User: The target is a MarR family transcriptional regulator.

Target sequence: MEEINDDSLRHVFMQVIRLQFLRSHSLLENTGMYPGQPPFIFALKKKDGQSQKELGESLGVKPSTITVMAQRLEKNGIVERRQDENDQRKSRIFLTDKGKELCQELERIHSQITDECFKGLTTDEKVIFRRLLMQIRDNLTEVCKNADIKGIEEFCRHHK

Starting antibody Fv: VH: EVKLVESGGGLVKPGGSLKLSCAASGFTVSDYRLSWIRQTPEKRLEWVATISAKSIIIYYPDSVKGRFTISKDNARNTLYLQMSSLRSGDTALYYCTRLSMVFPGMNVWGQGTTVTVSS VL: DVLMTQTPLSLPVSLGDQASISCRSSQSVPVVFGFTRLEWYLQKPGQSPKLLIYKVSNRASGVPDRFSGSGSGTDFTLKISRVEAEDLGVYYCFQLAPDRLTFGSGTKLEIK

Folding the sequences together gives this model.
Amino acid sequence: MEEINDDSLRHVFMQVIRLQFLRSHSLLENTGMYPGQPPFIFALKKKDGQSQKELGESLGVKPSTITVMAQRLEKNGIVERRQDENDQRKSRIFLTDKGKELCQELERIHSQITDECFKGLTTDEKVIFRRLLMQIRDNLTEVCKNADIKGIEEFCRHHK
Amino acid sequence: EVKLVESGGGLVKPGGSLKLSCAASGFTVSDYRLSWIRQTPEKRLEWVATISAKSIIIYYPDSVKGRFTISKDNARNTLYLQMSSLRSGDTALYYCTRLSMVFPGMNVWGQGTTVTVSS
Amino acid sequence: DVLMTQTPLSLPVSLGDQASISCRSSQSVPVVFGFTRLEWYLQKPGQSPKLLIYKVSNRASGVPDRFSGSGSGTDFTLKISRVEAEDLGVYYCFQLAPDRLTFGSGTKLEIK
């Protein structure tokens, strides 16, 4: 029996990450979206009517990136901007009916990848796997918080 | 066999309109990004329009934006290009193309249909 | 706007010669989903364009190994190690972004 050690676990973990990345992006190619746009759409699905500042903070990206993403999506009729009812200097971003349809396409893609990825796992195995992944995530989050590199610390805060 | 067949080209006066069709066989149009590419008399290839698999996202270059509309009819498994406000610069051989799901690129092309815009 | 310039515009060769075609982009070719979206197409006389090379250096299905692509950033090259009669036609480089499809100026490969 081959010995299971941390290097062999890390190797398989990296293969899983790479393969999931490749499969996800091959399916997303057919949507015509830019890579950063799916998280933007899902953020609005979760909480519609957010300001550009709120979206930037939620997604961990610069305001200029949010502006470009919003402009592209608005040109395609995926989102629309409205003035804030309480502050006419602010705009809020809403999903259109077409944007909600795009969310449904993205949800189908995510469900397809999930089903493909976890095929053959039992419910109990998924429960254990989730706990193990959460431990690894928490370990890395703690190391990133303690790093004396400003850019890495800022990245970890925005993506937790 | 995967195949694309364009039709609907012809002679039209400046300012006129024309609708091109692209019949697909061997695959389902709603599963792929599809595009219109044109070839000018000078043999330059120019992108004209792209439509996503589910027709939710559509792109045009500025040169045709507002004048051309790309669409699909899933029941007929057909791609369309509605052209209006045609100019002499739109004279070209119009191809429809399919993107490969395995790799980026246009790996399936039709034979093309000719549009001539002349007074 | 992105401009793709090919050199030479016309390349006369003898059968069996090596041929080399350059493609220069005015901006770095996009890396989308981890892949450099630079491709080469061949249009033989009377035919539609056909994909030859994708992702800079990957041959499409059925493309002979005498075709090779290379390059990075803004400068790319297509090489044919031994030109055959079936290779004659116009070669186009191409770059793909989600919202932009841009072709090069074209290079005609023809017999001396």

Expert: All structures and binding outcomes here are predictions from modeled complexes, not measurements.

User: Numbering each chain sequentially, with H: for heavy, L: for light and no prefix for the target, what does H:I56F do?

Expert: It is predicted to be neutral, so the parent sequence stays. Like isoleucine, phenylalanine at this CDR-H2 position lies against K98, E101, L102 and E105 and hydrogen-bonds to K98 through its backbone. Either hydrophobic side chain seems to suit this helical patch.

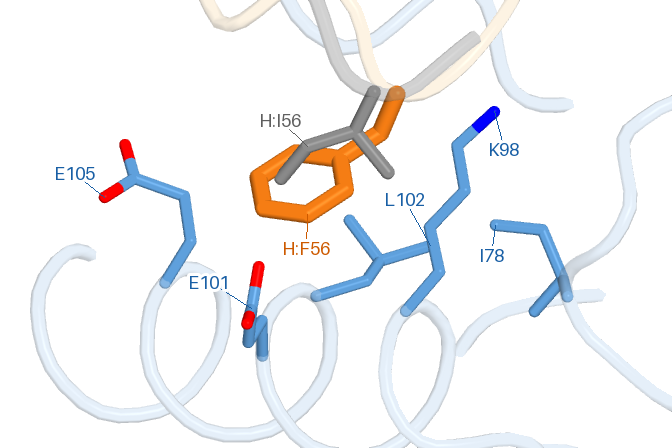
H:I56F beside K98, E101, L102 and E105, with the old side chain gray, the new one orange and target residues blue. Each close-up shows one of several predicted models, with close polar atoms joined by dashes; a bond that most other predictions lack is treated as absent in the text.

User: What about H:R33L, in CDR-H1?

Expert: Predicted affinity hardly moves, and the replacement is not kept. Leucine retains arginine's contact with N30 but loses G32. Meanwhile E29 trades its salt bridge with L:R37 for hydrogen bonds to H:S100 and H:V102, so gains and losses may cancel.

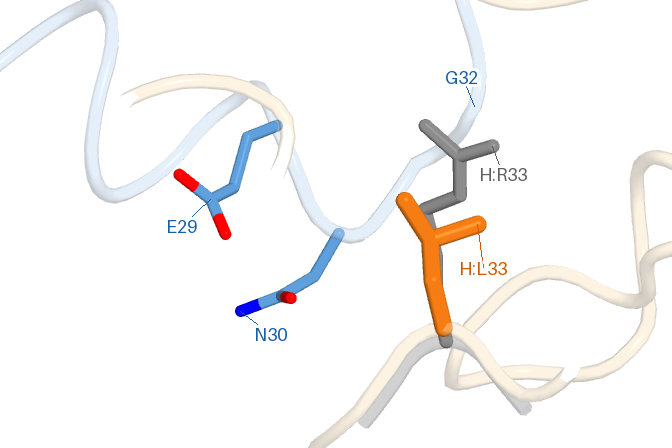
H:R33L with E29, N30 and G32.

User: And H:I58F, in CDR-H2?

Expert: This is predicted to be tolerated, without displacing the parent sequence. A backbone hydrogen bond to N76 gives way to glancing contact with N76 and K98, suggesting that the bond contributes little.

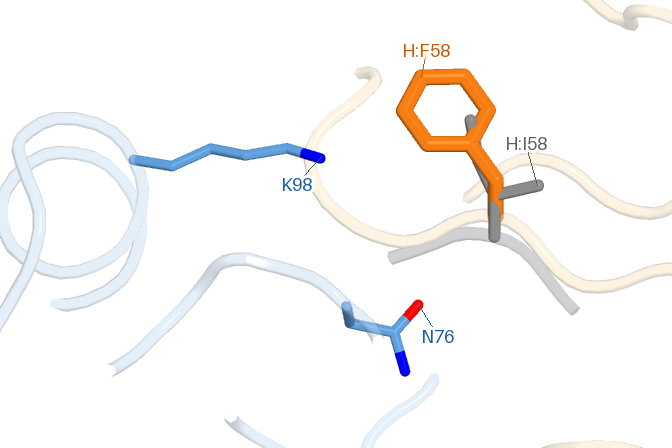
H:I58F near N76 and K98.

User: How do H:F103L and L:F33Y fare together?

Expert: The pair is predicted to be advantageous, and this design becomes the parent sequence. In CDR-H3, leucine reaches L22 and S26, whereas phenylalanine has no stable contact. In CDR-L1, tyrosine preserves the ring's packing against H25, E29 and P35, adds L28, and hydrogen-bonds to the backbone of L28, E29 and M33, presumably through its hydroxyl. H:M101 and H:V102 also gain contact with E29. This design alone cannot divide the credit between the replacements.

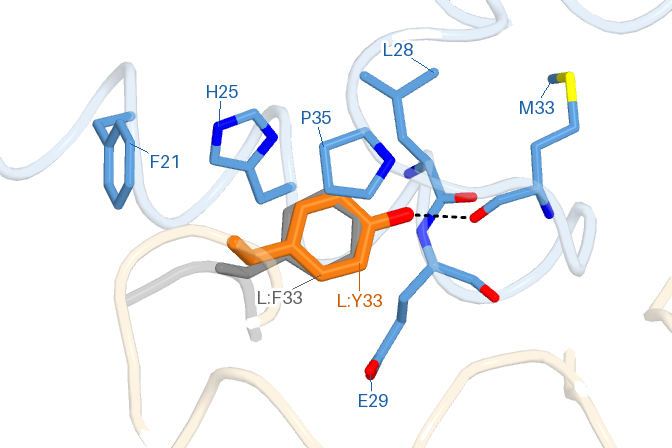
L:F33Y among H25, L28, E29, M33 and P35.

User: What happens with H:R33S plus H:I56T?

Expert: Predicted affinity falls sharply, and the pair is dropped. In the parent sequence, the H:R33 backbone bonds to N30 and H:I56 rests on the patch around L102. The variant cannot be placed reliably, so its contacts are unknown and either replacement could be responsible.

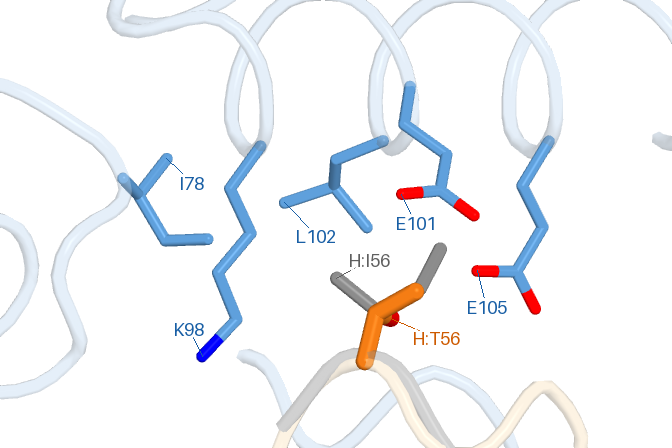
H:I56T laid onto the parent sequence's pose, near K98, E101, L102 and E105.

User: Does H:V102A change anything?

Expert: It is about level by the score and is not adopted. This CDR-H3 valine touches L22, H25, S26 and E29, while alanine makes no lasting contact, and the H:M101 backbone bond shifts from E29 to S26. The valine's packing appears dispensable.

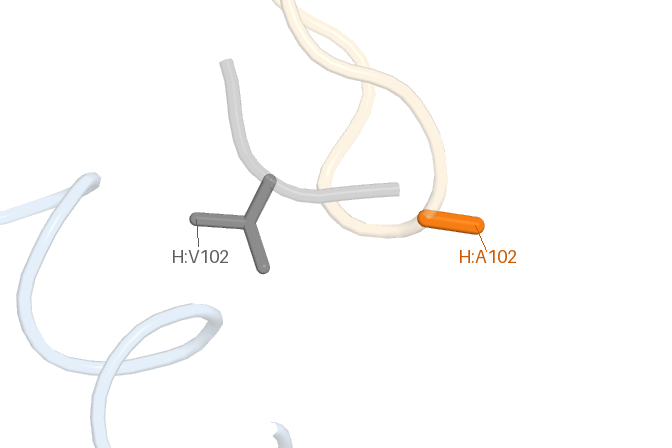
H:V102A, with the old binder laid onto the new pose and no target residue close enough to draw.

User: What of H:D31G, in CDR-H1?

Expert: It is predicted to be neutral, leaving the parent sequence in place. Aspartate's backbone bonds to N30, whereas glycine only grazes it, so that bond seems to matter little.

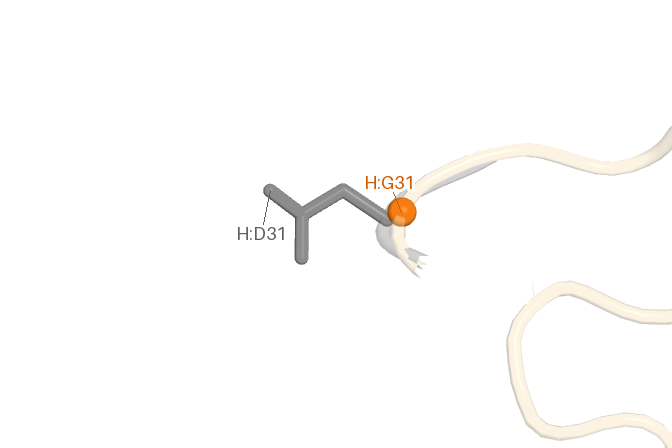
H:D31G, with no target residue near enough to show.

User: And H:R33S alone?

Expert: Predicted affinity rises greatly, making this the parent sequence. Serine keeps the backbone hydrogen bond to N30 and adds one to N30's own backbone, although H:D31 loses its bond to N30 and H:I57 its contact with M33. A small hydroxyl-bearing side chain may fit against the main chain here as arginine and leucine cannot. This also implicates H:I56T in the earlier pair's decline, perhaps because threonine offers too little hydrophobic surface.

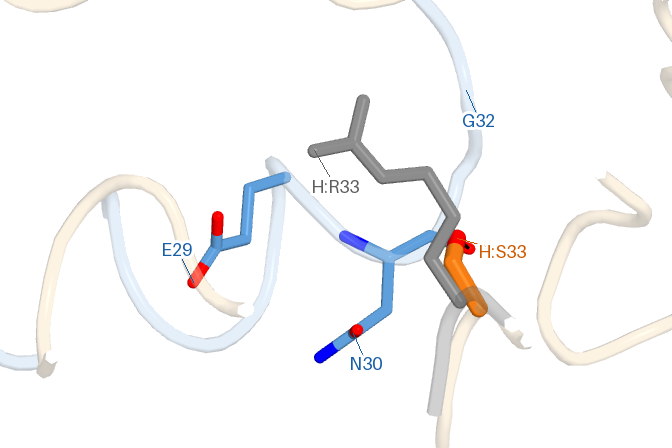
H:R33S beside E29, N30 and G32.

User: How does L:P98W do, in CDR-L3?

Expert: It is inferior by the score and is discarded. Proline sits against M33 and Y34. Tryptophan touches E29, G32 and M33 and bonds to the M33 backbone, but leaves Y34. Losing that packing, or proline's restraint on the loop, may outweigh the additions.

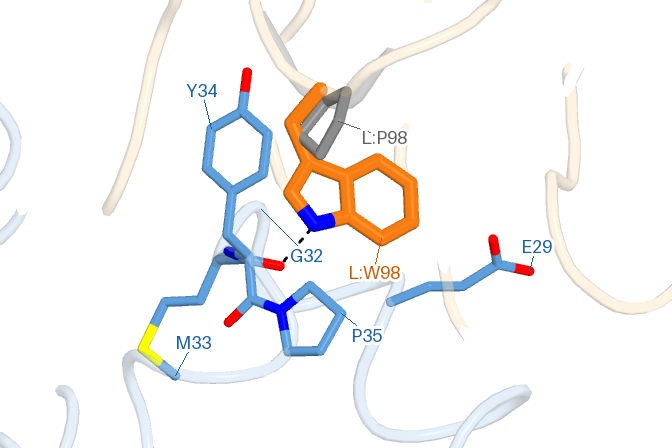
L:P98W with E29, G32, M33, Y34 and P35.

User: What about combining H:A53Y and L:Y33K?

Expert: The combination is predicted to be severely damaging and is not kept. No dependable complex emerges. Lysine removes the ring and hydroxyl that engage H25, P35 and the nearby backbone, while tyrosine could crowd the spot where H:A53 meets N30 backbone to backbone. The two effects cannot be separated.

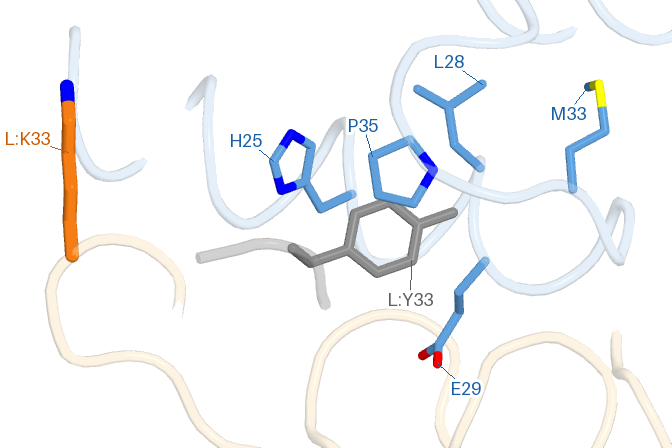
L:Y33K laid onto the parent sequence's pose, among H25, L28, E29, M33 and P35.

User: What does H:I57T do?

Expert: Predicted affinity falls steeply, so isoleucine stays. It lies against G32 in a target loop, and the threonine design has no trustworthy placement. Glycine leaves the backbone exposed, and a smaller, more polar side chain may cover it less well.

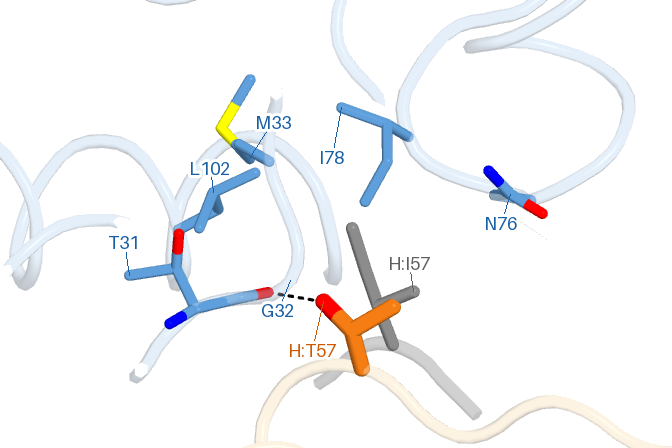
H:I57T near T31, G32, M33 and I78.

User: And L:Y33N?

Expert: This is predicted to be strongly deleterious and is rejected. Its binding geometry is uncertain. Asparagine can form hydrogen bonds, but it lacks the ring that meets H25 and P35 and is probably too short to reach tyrosine's backbone partners.

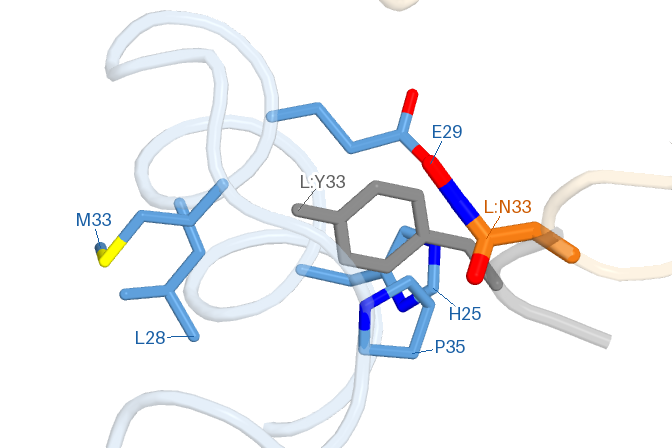
L:Y33N with H25, L28, E29, M33 and P35.

User: How about H:S52D, in CDR-H2?

Expert: The design is far inferior by the score, and the parent sequence stands. Serine nestles against T31, while the aspartate variant has no reliable arrangement on the target. Extra bulk or a partly buried charge could be the cause.

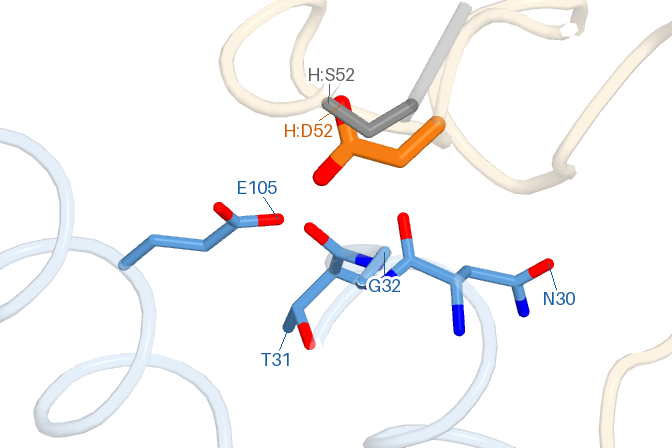
H:S52D laid onto the parent sequence's pose, near N30, T31, G32 and E105.

User: And H:S52T at the same position?

Expert: It too is predicted to be highly damaging, so serine remains. Again the new contacts cannot be assigned. Threonine keeps a hydroxyl and adds only a methyl group, so limited room beside T31 would explain both replacements better than charge alone.

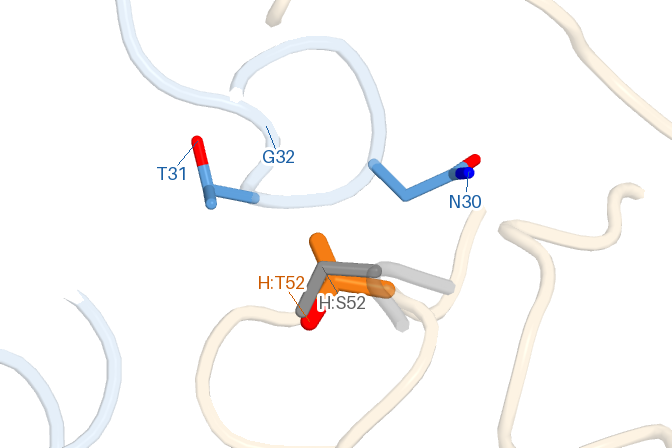
H:S52T beside N30, T31 and G32.

User: What does L:R37N do, in CDR-L1?

Expert: It is predicted to be beneficial and joins the parent sequence. By this stage arginine no longer pairs with E29, and neither it nor asparagine holds a steady target contact. Elsewhere, L:V32 gains Y34 and H:L103 loses S26. These contacts do not clearly explain the gain, which may be indirect.

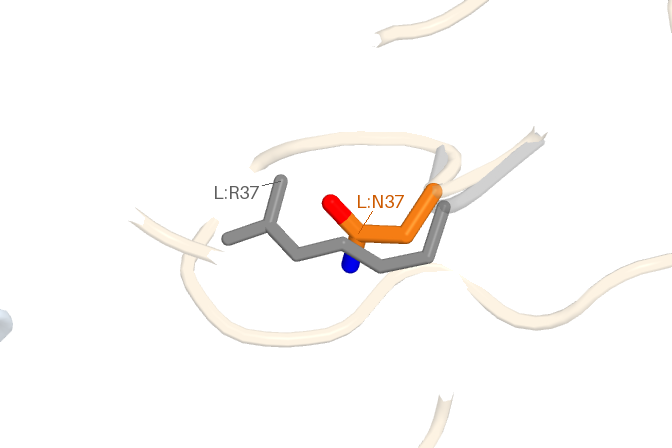
L:R37N, with no target residue close enough to draw.

User: What happens with L:Y33F?

Expert: Predicted affinity falls a long way, so tyrosine is retained. Phenylalanine still meets H25 and P35 but loses the packing with L28 and E29 and the hydrogen bonds to the target backbone. Since only the hydroxyl differs, it appears to anchor this region. That supports a role for L:F33Y in the earlier paired gain, though the contribution of H:F103L remains unknown.

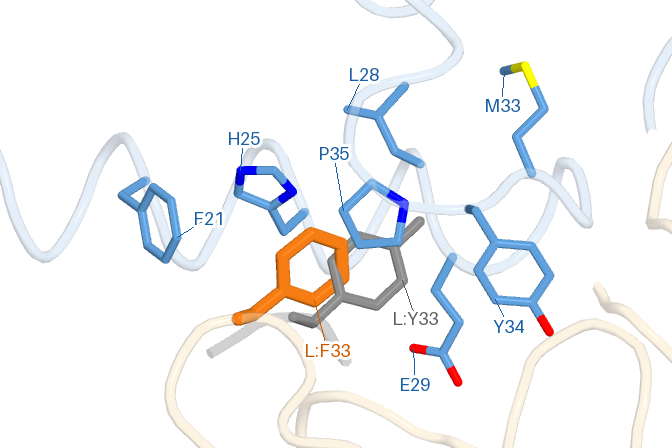
L:Y33F among H25, L28, E29, M33 and P35.

User: Which design is best overall, and what does this target want from a binder?

Expert: The best carries H:R33S, H:F103L, L:F33Y and L:R37N. It is far superior to the start by the score, and its interface is modeled with confidence.

Final sequence: VH: EVKLVESGGGLVKPGGSLKLSCAASGFTVSDYSLSWIRQTPEKRLEWVATISAKSIIIYYPDSVKGRFTISKDNARNTLYLQMSSLRSGDTALYYCTRLSMVLPGMNVWGQGTTVTVSS VL: DVLMTQTPLSLPVSLGDQASISCRSSQSVPVVYGFTNLEWYLQKPGQSPKLLIYKVSNRASGVPDRFSGSGSGTDFTLKISRVEAEDLGVYYCFQLAPDRLTFGSGTKLEIK

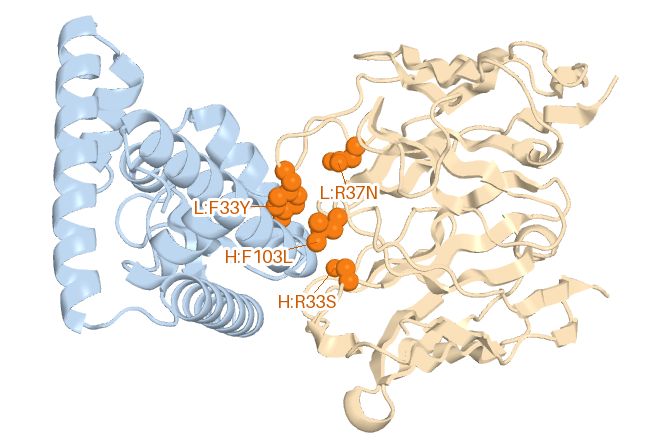
The final complex, with the target pale blue, the binder pale orange and side chains that differ from the start as orange spheres.

The predictions favor hydrogen bonds to the target's backbone from L28 to M33, where a helix runs into a loop. Tyrosine at L:33 supplies them along with aromatic packing, and serine at H:33 bonds to N30, supported in the model by H:A53 and H:Y59.

Around these, the predictions favor a small serine at H:52, isoleucine at H:57 over G32, a sizable hydrophobic residue at H:56 near L102, and proline at L:98 against M33 and Y34. Asparagine is preferred to arginine at L:37 for unclear reasons, while H:31, H:58 and H:102 tolerate the replacements tried. The changes to avoid are removing the tyrosine or just its hydroxyl at L:33, enlarging H:52, putting threonine at H:56 or H:57, and placing tryptophan at L:98.